The most distinctive residue of this site is a lone phenylalanine, the only one on the surface in question, carried on a helix among leucines and polar side chains. It belongs to a UspA domain-containing protein from Bacteroidota, and the sequence used may be a single domain of that protein. The binder is a nanobody of 124 residues, and its long CDR3 loop makes most of the interface. The structures here are modelled, and the verdicts of stronger or weaker binding are computed as well; no measured affinity supports them.

Target sequence: MAQTILIPTDFSIDSIQVLREYLDRNAAQAGLQIVFAAGYDTGSSITSLLFHSRSRILQKMNLESFNEALHIIENKYSNLIRGIRIEFFSGWNQSSFRNFLAGNRIDHIVYTSDMRLQSECSEWFDITPFIKRTGTAQTAIPLHITAEVPKAFNSLSPLFSKLS

Starting nanobody: QVQLVESGGGLVQAGDSLTLSCAASGRSLSDYAMGWFRQHPGKEREFVASISWSGGSTYYADSVKGRFTISRDDVKNMVYLQMNSLKPEDTAVYYCAASRIELDLIRPSYFRYWGQGTQVTVSS

Predicted structure:
Amino acid sequence: MAQTILIPTDFSIDSIQVLREYLDRNAAQAGLQIVFAAGYDTGSSITSLLFHSRSRILQKMNLESFNEALHIIENKYSNLIRGIRIEFFSGWNQSSFRNFLAGNRIDHIVYTSDMRLQSECSEWFDITPFIKRTGTAQTAIPLHITAEVPKAFNSLSPLFSKLS
Amino acid sequence: QVQLVESGGGLVQAGDSLTLSCAASGRSLSDYAMGWFRQHPGKEREFVASISWSGGSTYYADSVKGRFTISRDDVKNMVYLQMNSLKPEDTAVYYCAASRIELDLIRPSYFRYWGQGTQVTVSS
Repeated sequence: MAQTILIPTDFSIDSIQVLREYLDRNAAQAGLQIVFAAGYDTGSSITSLLFHSRSRILQKMNLESFNEALHIIENKYSNLIRGIRIEFFSGWNQSSFRNFLAGNRIDHIVYTSDMRLQSECSEWFDITPFIKRTGTAQTAIPLHITAEVPKAFNSLSPLFSKLS
Repeated sequence: QVQLVESGGGLVQAGDSLTLSCAASGRSLSDYAMGWFRQHPGKEREFVASISWSGGSTYYADSVKGRFTISRDDVKNMVYLQMNSLKPEDTAVYYCAASRIELDLIRPSYFRYWGQGTQVTVSS
């Protein structure tokens, strides 16, 4: 069975809700590997050929809250999740995106149309347009995100209420 | 919940080699990214090496690159740190760490599970 899913992300807590909703709808599916993927413009240079510049990318991004939220999800759904990782797509065209999916062995793409991805990181870009043009199996997850909720509710609070 | 126990530390002379082992119990390491960190007296923990749960990606601190090698054996549920050409500056308590979430395999705050540490002392 297809066991590696890709979820596009802007590293917001709301983008993690896509995973939570998918897991709730697919509780019989175990052994999932989760790839949160984002575009990251590294520019054209020999540096992009090093394959392991992700540590430099991660140093520029502050992912502490995202990481904490992922730990909460991993704890709650530990019997369904084998692992969670982040991957960065730095290509410029559909062919490179297809190679990115193949290189990461992505079996399935899970996304939502109910929120717009965006980031304050200037190098970040939305990979959703590339997703629409791929032949990889896709699932759209409806989210009923309460966009009127104050910033305090965009923290880890929604995740905590589901863990007790 | 995974539990980690380091072993293989000790007193060695500069230029010697040493292999640290990290034994896991409670869960299979095949689902975990693994790292080695060290703490010098009076300092914060610093990154040494890490390896993805697939084994396809390894990362090393500049101070150990070319001398240290991280590896994993998921059948034996073990992670290793081969340390060659040891220097007095390598003297530290070495910690094994694990995470099922591969965001940043260099920062200690991104690893959830930790061993108790093993002392490595390199005399000049």

Numbering runs sequentially along each chain. The phenylalanine is F66 of the target. Around it, helices supply L58, L63, E64, N67, L70, H71 and E74, while a neighbouring strand supplies I84, R85 and I86. In the starting model, the binder's CDR3 ran beside that strand, with backbone-to-backbone H-bonds from R100 and E102, and it set I101 and L103 against the apolar patches. Outside CDR3, D31 in CDR1 formed a salt bridge with target R82, and W53 in CDR2 rested on target Q33. Each trial below was compared with the reference, meaning the best design up to that point.

Trial 1 made the change W53->M in CDR2. It was predicted to be tolerated, with no real difference from the reference, which stayed as it was. W53 had lain against target Q33, at the margin of the site. M53 made only slight contact with Q33, G83 and I84, and elsewhere the binder's R112 picked up an H-bond to target N75. A flexible apolar side chain replaced a large aromatic one at little predicted cost, which suggests that the tryptophan was contributing little there.

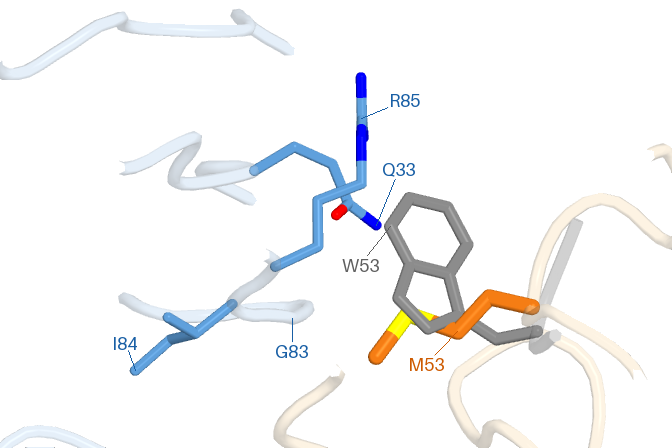
Close-up of W53->M, with the old side chain in gray, the new one in orange and target residues Q33, G83, I84 and R85 in blue. Here and below, any dashes link polar atoms that lie close in one sampled model; the text goes by what most predictions agree on, which may be fewer bonds.

Trial 2 made the change Y110->L in CDR3. The new design outperformed the reference in silico and replaced it, so L110 was carried forward. The Y110 side chain had H-bonded to the backbone of target L63 and touched N67. L110 gave up that H-bond but lay against L63, E64 and N67, and the binder's R107 gained an H-bond to the backbone of target M61. The likely reason is that a smaller, aliphatic side chain suits the surface beside L63 better than a bulky phenol does.

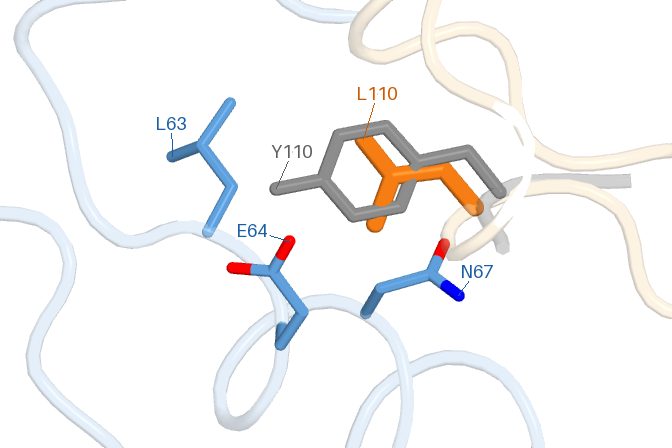
Close-up of Y110->L beside target residues L63, E64 and N67.

Trial 3 made the change I101->N in CDR3. It was predicted to be severely damaging, and the reference was kept. I101 had been buried against target L70, H71 and I84, where the helix and the strand come together. The model could not place N101 reliably, so its new contacts cannot be described. A polar amide is a poor substitute for an aliphatic side chain next to leucine and isoleucine, and that is probably what counted here.

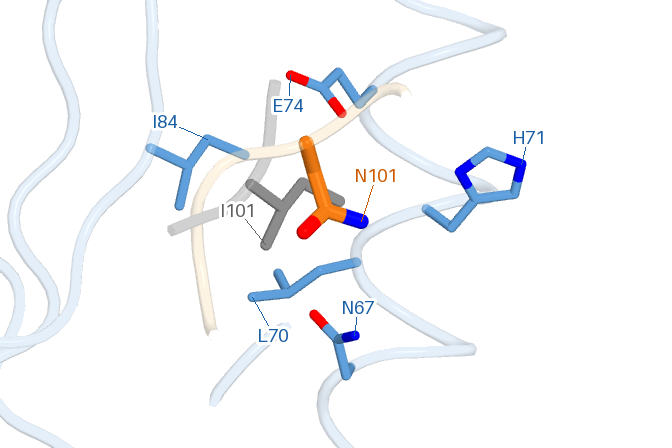
Close-up of I101->N with target residues N67, L70, H71, E74 and I84.

Trial 4 returned to CDR2 with the change W53->Y. The modelled interaction was essentially unchanged, and W53 remained in the reference. Where the tryptophan had rested on target Q33, Y53 formed an H-bond to the same residue. Elsewhere, the salt bridge between the binder's R112 and target E68 disappeared. The polar gain and the ionic loss may have offset each other, though the contacts cannot prove it. Taken with the methionine result, this suggests that position 53 is permissive.

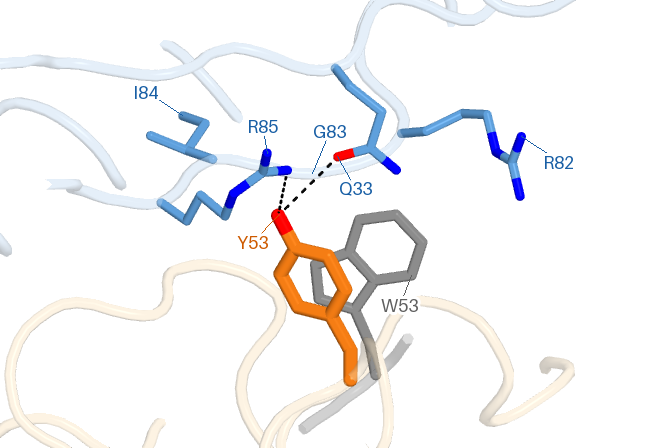
Close-up of W53->Y with target residues Q33, R82, G83, I84 and R85.

Trial 5 made the change L103->W in CDR3. It underperformed the reference by a wide margin in silico, so L103 stayed. In the reference, L103 sat in the apolar centre of the site, against target L63, F66, N67, L70 and I86. W103 kept all of these neighbours and added L58, yet the surroundings suffered: the binder's E102 no longer touched target R85, and R107 lost its H-bonds to the backbone of L58 and M61. The tryptophan was probably too large for the space, so that its extra contact came at the expense of the residues around it.

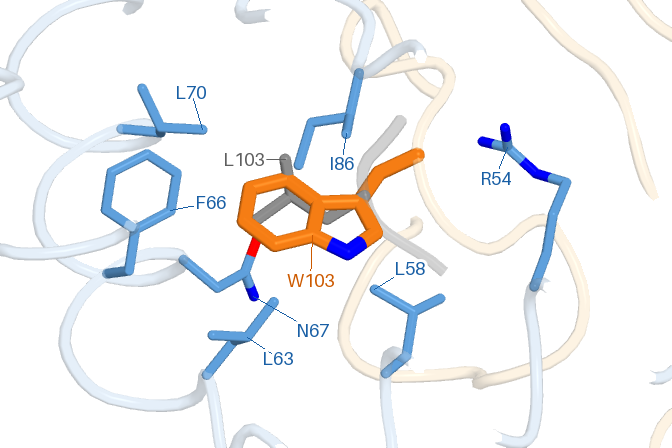
Close-up of L103->W with target residues R54, L58, L63, F66, N67, L70 and I86.

Trial 6 made the change L110->F, at the position altered in trial 2. The modelled interaction became weaker, and L110 was retained. F110 touched the same target residues as the leucine had: L63, E64 and N67. The differences lay nearby, where the binder's L103 lost contact with L63, R107 lost its H-bond to the backbone of M61, and S109 lost its H-bond to E64. Phenylalanine is apolar like leucine, so greasiness alone does not seem to be enough; the bulk of the ring is the likelier problem.

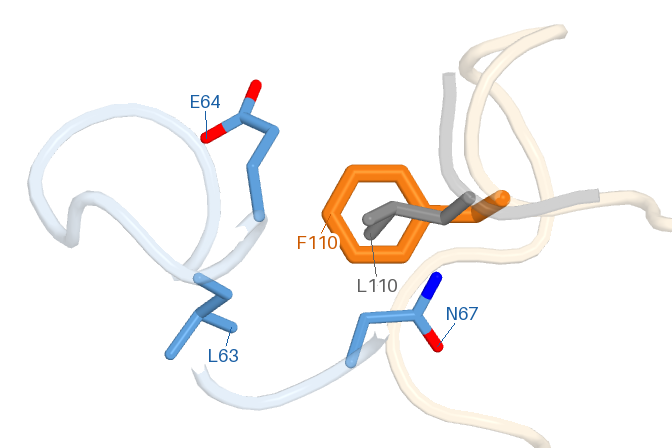
Close-up of L110->F with target residues L63, E64 and N67.

Trial 7 made the change R100->G near the start of CDR3. It was predicted to be heavily damaging, and the reference kept its arginine. The R100 side chain had formed a salt bridge with target E74 and H-bonds to the backbone of S78 and I81, while its own backbone had paired with that of I84. G100 could not be placed with confidence. Glycine has no side chain with which to replace the charge or the H-bonds, and their loss is the simplest explanation.

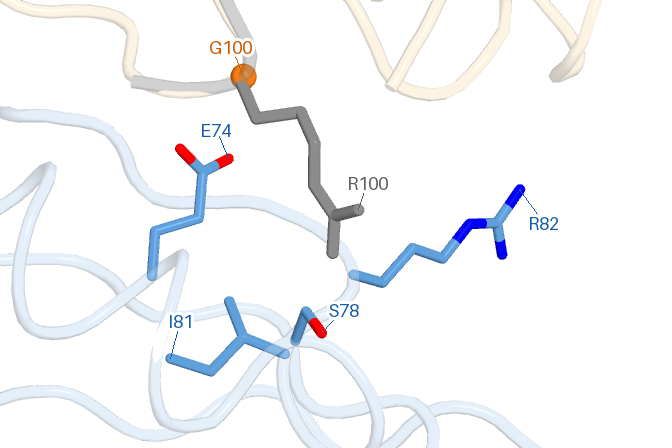
Close-up of R100->G with target residues E74, S78, I81 and R82.

Trial 8 made the change D104->E in CDR3. The new design underperformed the reference in silico, and D104 was kept. Both side chains lay against target L58, and both carry a negative charge. With E104, however, the binder's R107 lost its H-bond to the backbone of L58, L110 lost contact with L63, and W53 came away from Q33. The glutamate is one carbon longer, and that added length may have been enough to disturb the loop.

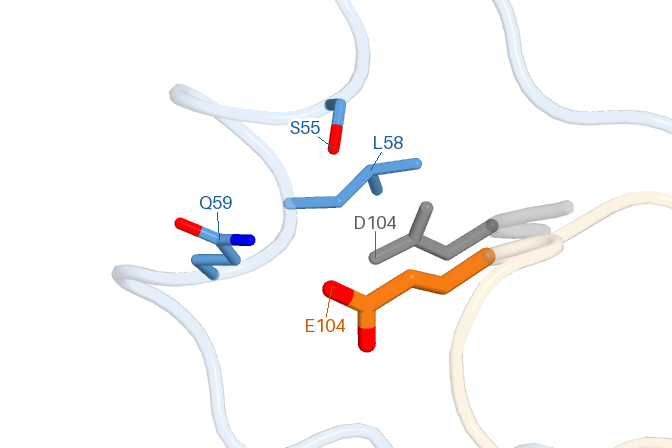
Close-up of D104->E with target residues S55, L58 and Q59.

Trial 9 made the change R112->H near the end of CDR3. It was predicted to be advantageous, and H112 joined L110 in the reference. R112 had formed a salt bridge with target E68, along with an H-bond to H71 and contact with its side chain. H112 stayed against H71 but exchanged the other links for an H-bond to N67. On paper the arginine had the richer set of polar interactions, so the contacts do not fully explain the gain. A shorter, aromatic and still polar side chain may simply have fitted better beside H71.

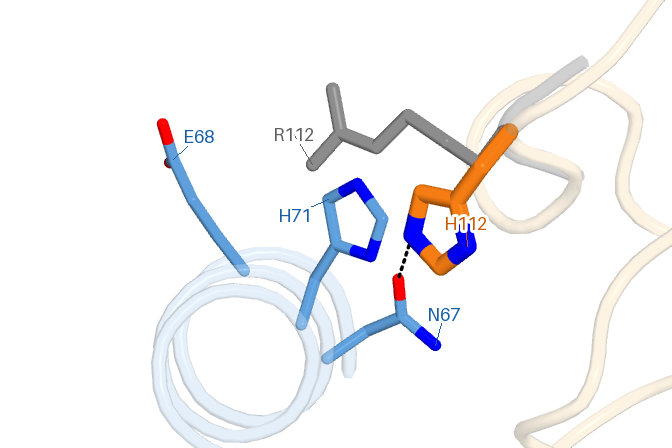
Close-up of R112->H with target residues N67, E68 and H71.

Trial 10 made the change L103->R, at the centre of the site. The predicted interaction was far weaker, and L103 stayed in place. The leucine had been surrounded by target L63, F66, N67, L70 and I86. No reliable position was found for R103. A positive charge among mostly apolar neighbours, with no acidic partner in contact with the original leucine, is a plausible cause.

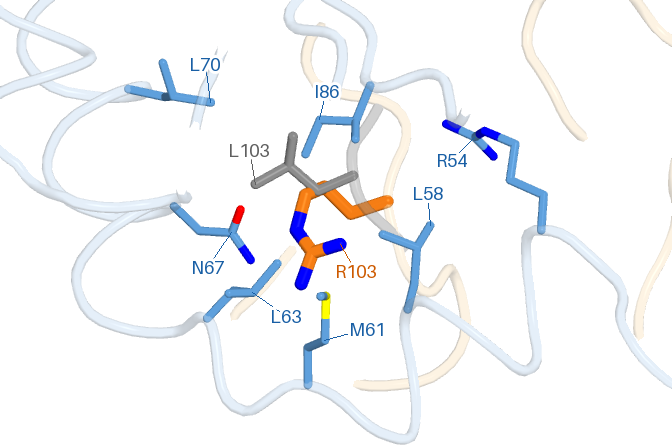
Close-up of L103->R with target residues R54, L58, M61, L63, N67, L70 and I86.

Trial 11 made the change L110->Y, which put the original residue back, now alongside H112. The design fared worse than the reference, and L110 was kept. Y110 touched L63, E64 and N67 as the leucine had, and its side chain added H-bonds to the backbone of L63 and E64. The binder's Y113 also gained H-bonds to target E74 and N75. Against these gains, D104 lost contact with L58, and R107 lost its salt bridge with E64. More H-bonds did not mean a better prediction; as with phenylalanine, an oversized ring is the likely fault.

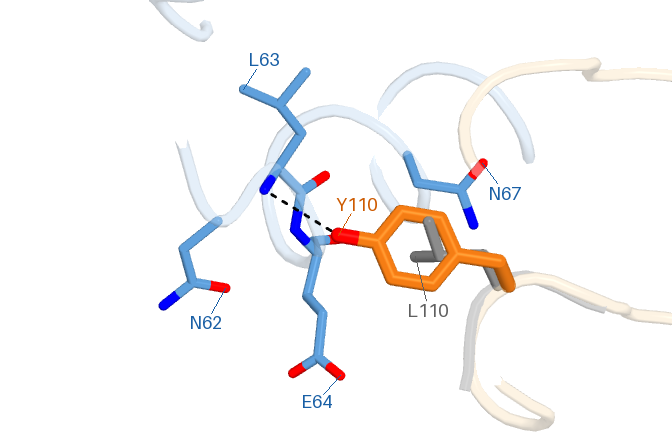
Close-up of L110->Y with target residues N62, L63, E64 and N67.

Trial 12 made the change D104->Q. It was predicted to be strongly damaging, and the aspartate remained. Q104 still lay against target L58, and its side chain even added an H-bond to the backbone there. Meanwhile, R107 lost both its own H-bond to the L58 backbone and its salt bridge with E64, and L103 lost contact with L70. Glutamine is longer than aspartate and carries no charge, and either difference could have contributed.

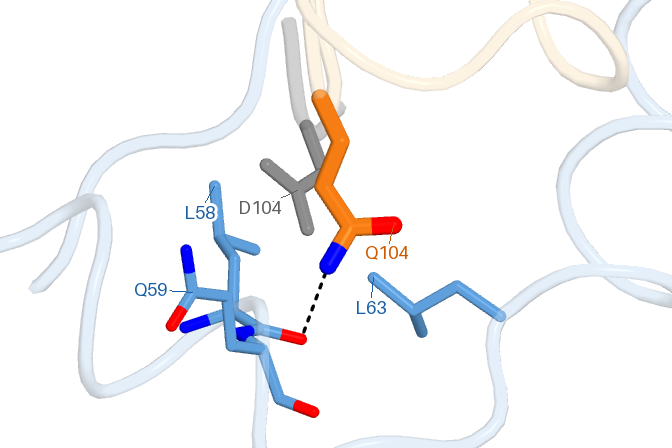
Close-up of D104->Q with target residues L58, Q59 and L63.

Trial 13 made the change I106->Q in CDR3. The prediction hardly moved, and I106 was left in the reference. The isoleucine had touched target S55 in the starting model but no longer had a steady partner in the reference. Q106 made only fleeting contact with S55. With so little at stake on the target's side, exchanging an apolar side chain for a polar one was apparently of no consequence.

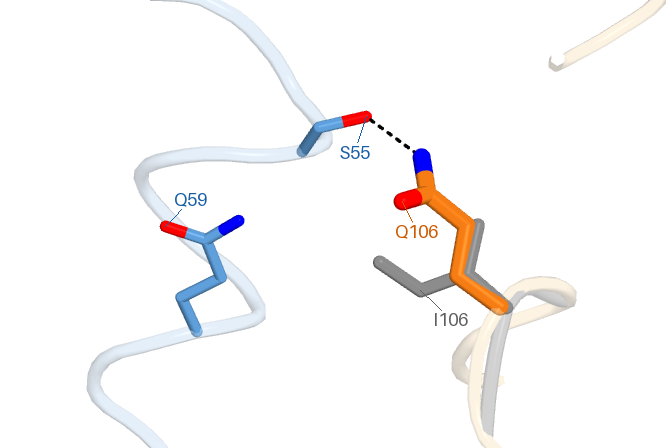
Close-up of I106->Q with target residues S55 and Q59.

Trial 14 made the change H112->L. The modelled interaction weakened, and H112 was kept. The histidine had combined contact with target H71 and an H-bond to N67. L112 still lay against H71 but could not form the H-bond, and the binder's L103 also lost contact with L70. The missing polar group is the probable reason.

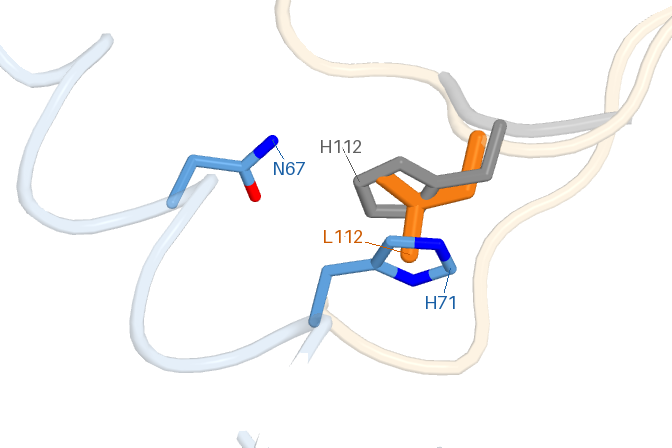
Close-up of H112->L with target residues N67 and H71.

Trial 15 made the change D104->Y. It underperformed the reference by a large margin in silico, and D104 was retained. Y104 spread over target S55, L58 and Q59, a wider footprint than the aspartate's. In return, R107 lost its H-bond to the backbone of L58, L103 lost contact with L70, and L110 lost contact with L63. A large neutral ring in place of a small charged side chain seems to have gained surface at the cost of its neighbours.

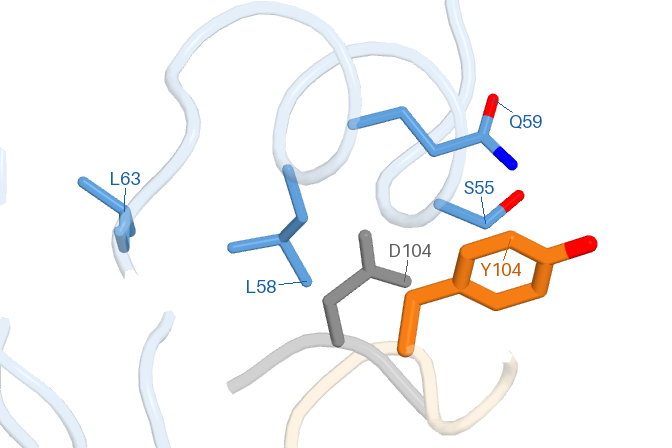
Close-up of D104->Y with target residues S55, L58, Q59 and L63.

The best design overall was therefore the starting nanobody with Y110->L + R112->H. It was predicted to be far better than the start, and its interface was modelled with moderate confidence.

Final nanobody: QVQLVESGGGLVQAGDSLTLSCAASGRSLSDYAMGWFRQHPGKEREFVASISWSGGSTYYADSVKGRFTISRDDVKNMVYLQMNSLKPEDTAVYYCAASRIELDLIRPSLFHYWGQGTQVTVSS

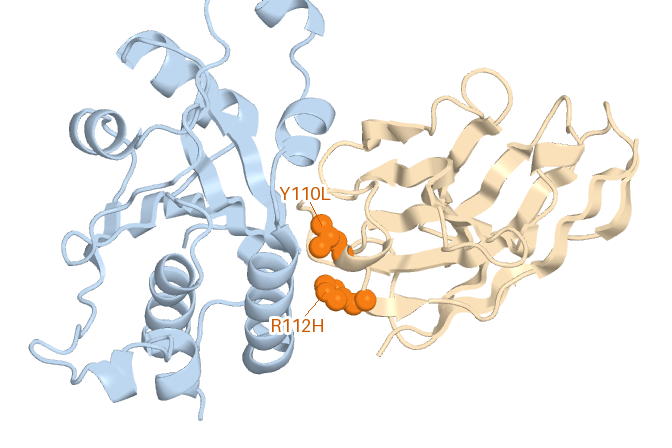
The whole final complex, with the target in pale blue, the binder in pale orange and the side chains that differ from the start shown as orange spheres.

The predictions favor a binder whose CDR3 lies along the target's I84 to I86 strand and fills the groove beside the F66 helix. At 103, they favor leucine: tryptophan was apparently too large and arginine unsuitably charged. At 101, an aliphatic side chain suits L70 and I84, though asparagine was the only alternative tried. At 100, arginine answers E74 and reaches nearby backbone, and glycine could do neither.

Position 110 favors leucine over both aromatic residues, even when tyrosine brings additional H-bonds. Position 112 favors histidine, which pairs contact with H71 and a polar link to N67; arginine and leucine both did less well. Position 104 favors the short, charged aspartate. Every replacement there was longer or larger, and each cost R107 its H-bond to the L58 backbone, although no charged partner on the target explains the preference. Positions 53 and 106 look permissive and offer room for changes made for other reasons.

The broader caution concerns crowding. Several of the weaker designs kept or even widened the contacts of the altered residue while R107, L103 or L110 lost theirs. Whether those losses caused the poorer predictions or merely accompanied them is unresolved, but the predictions favor compact side chains that leave their neighbours in place over larger ones that reach for more surface.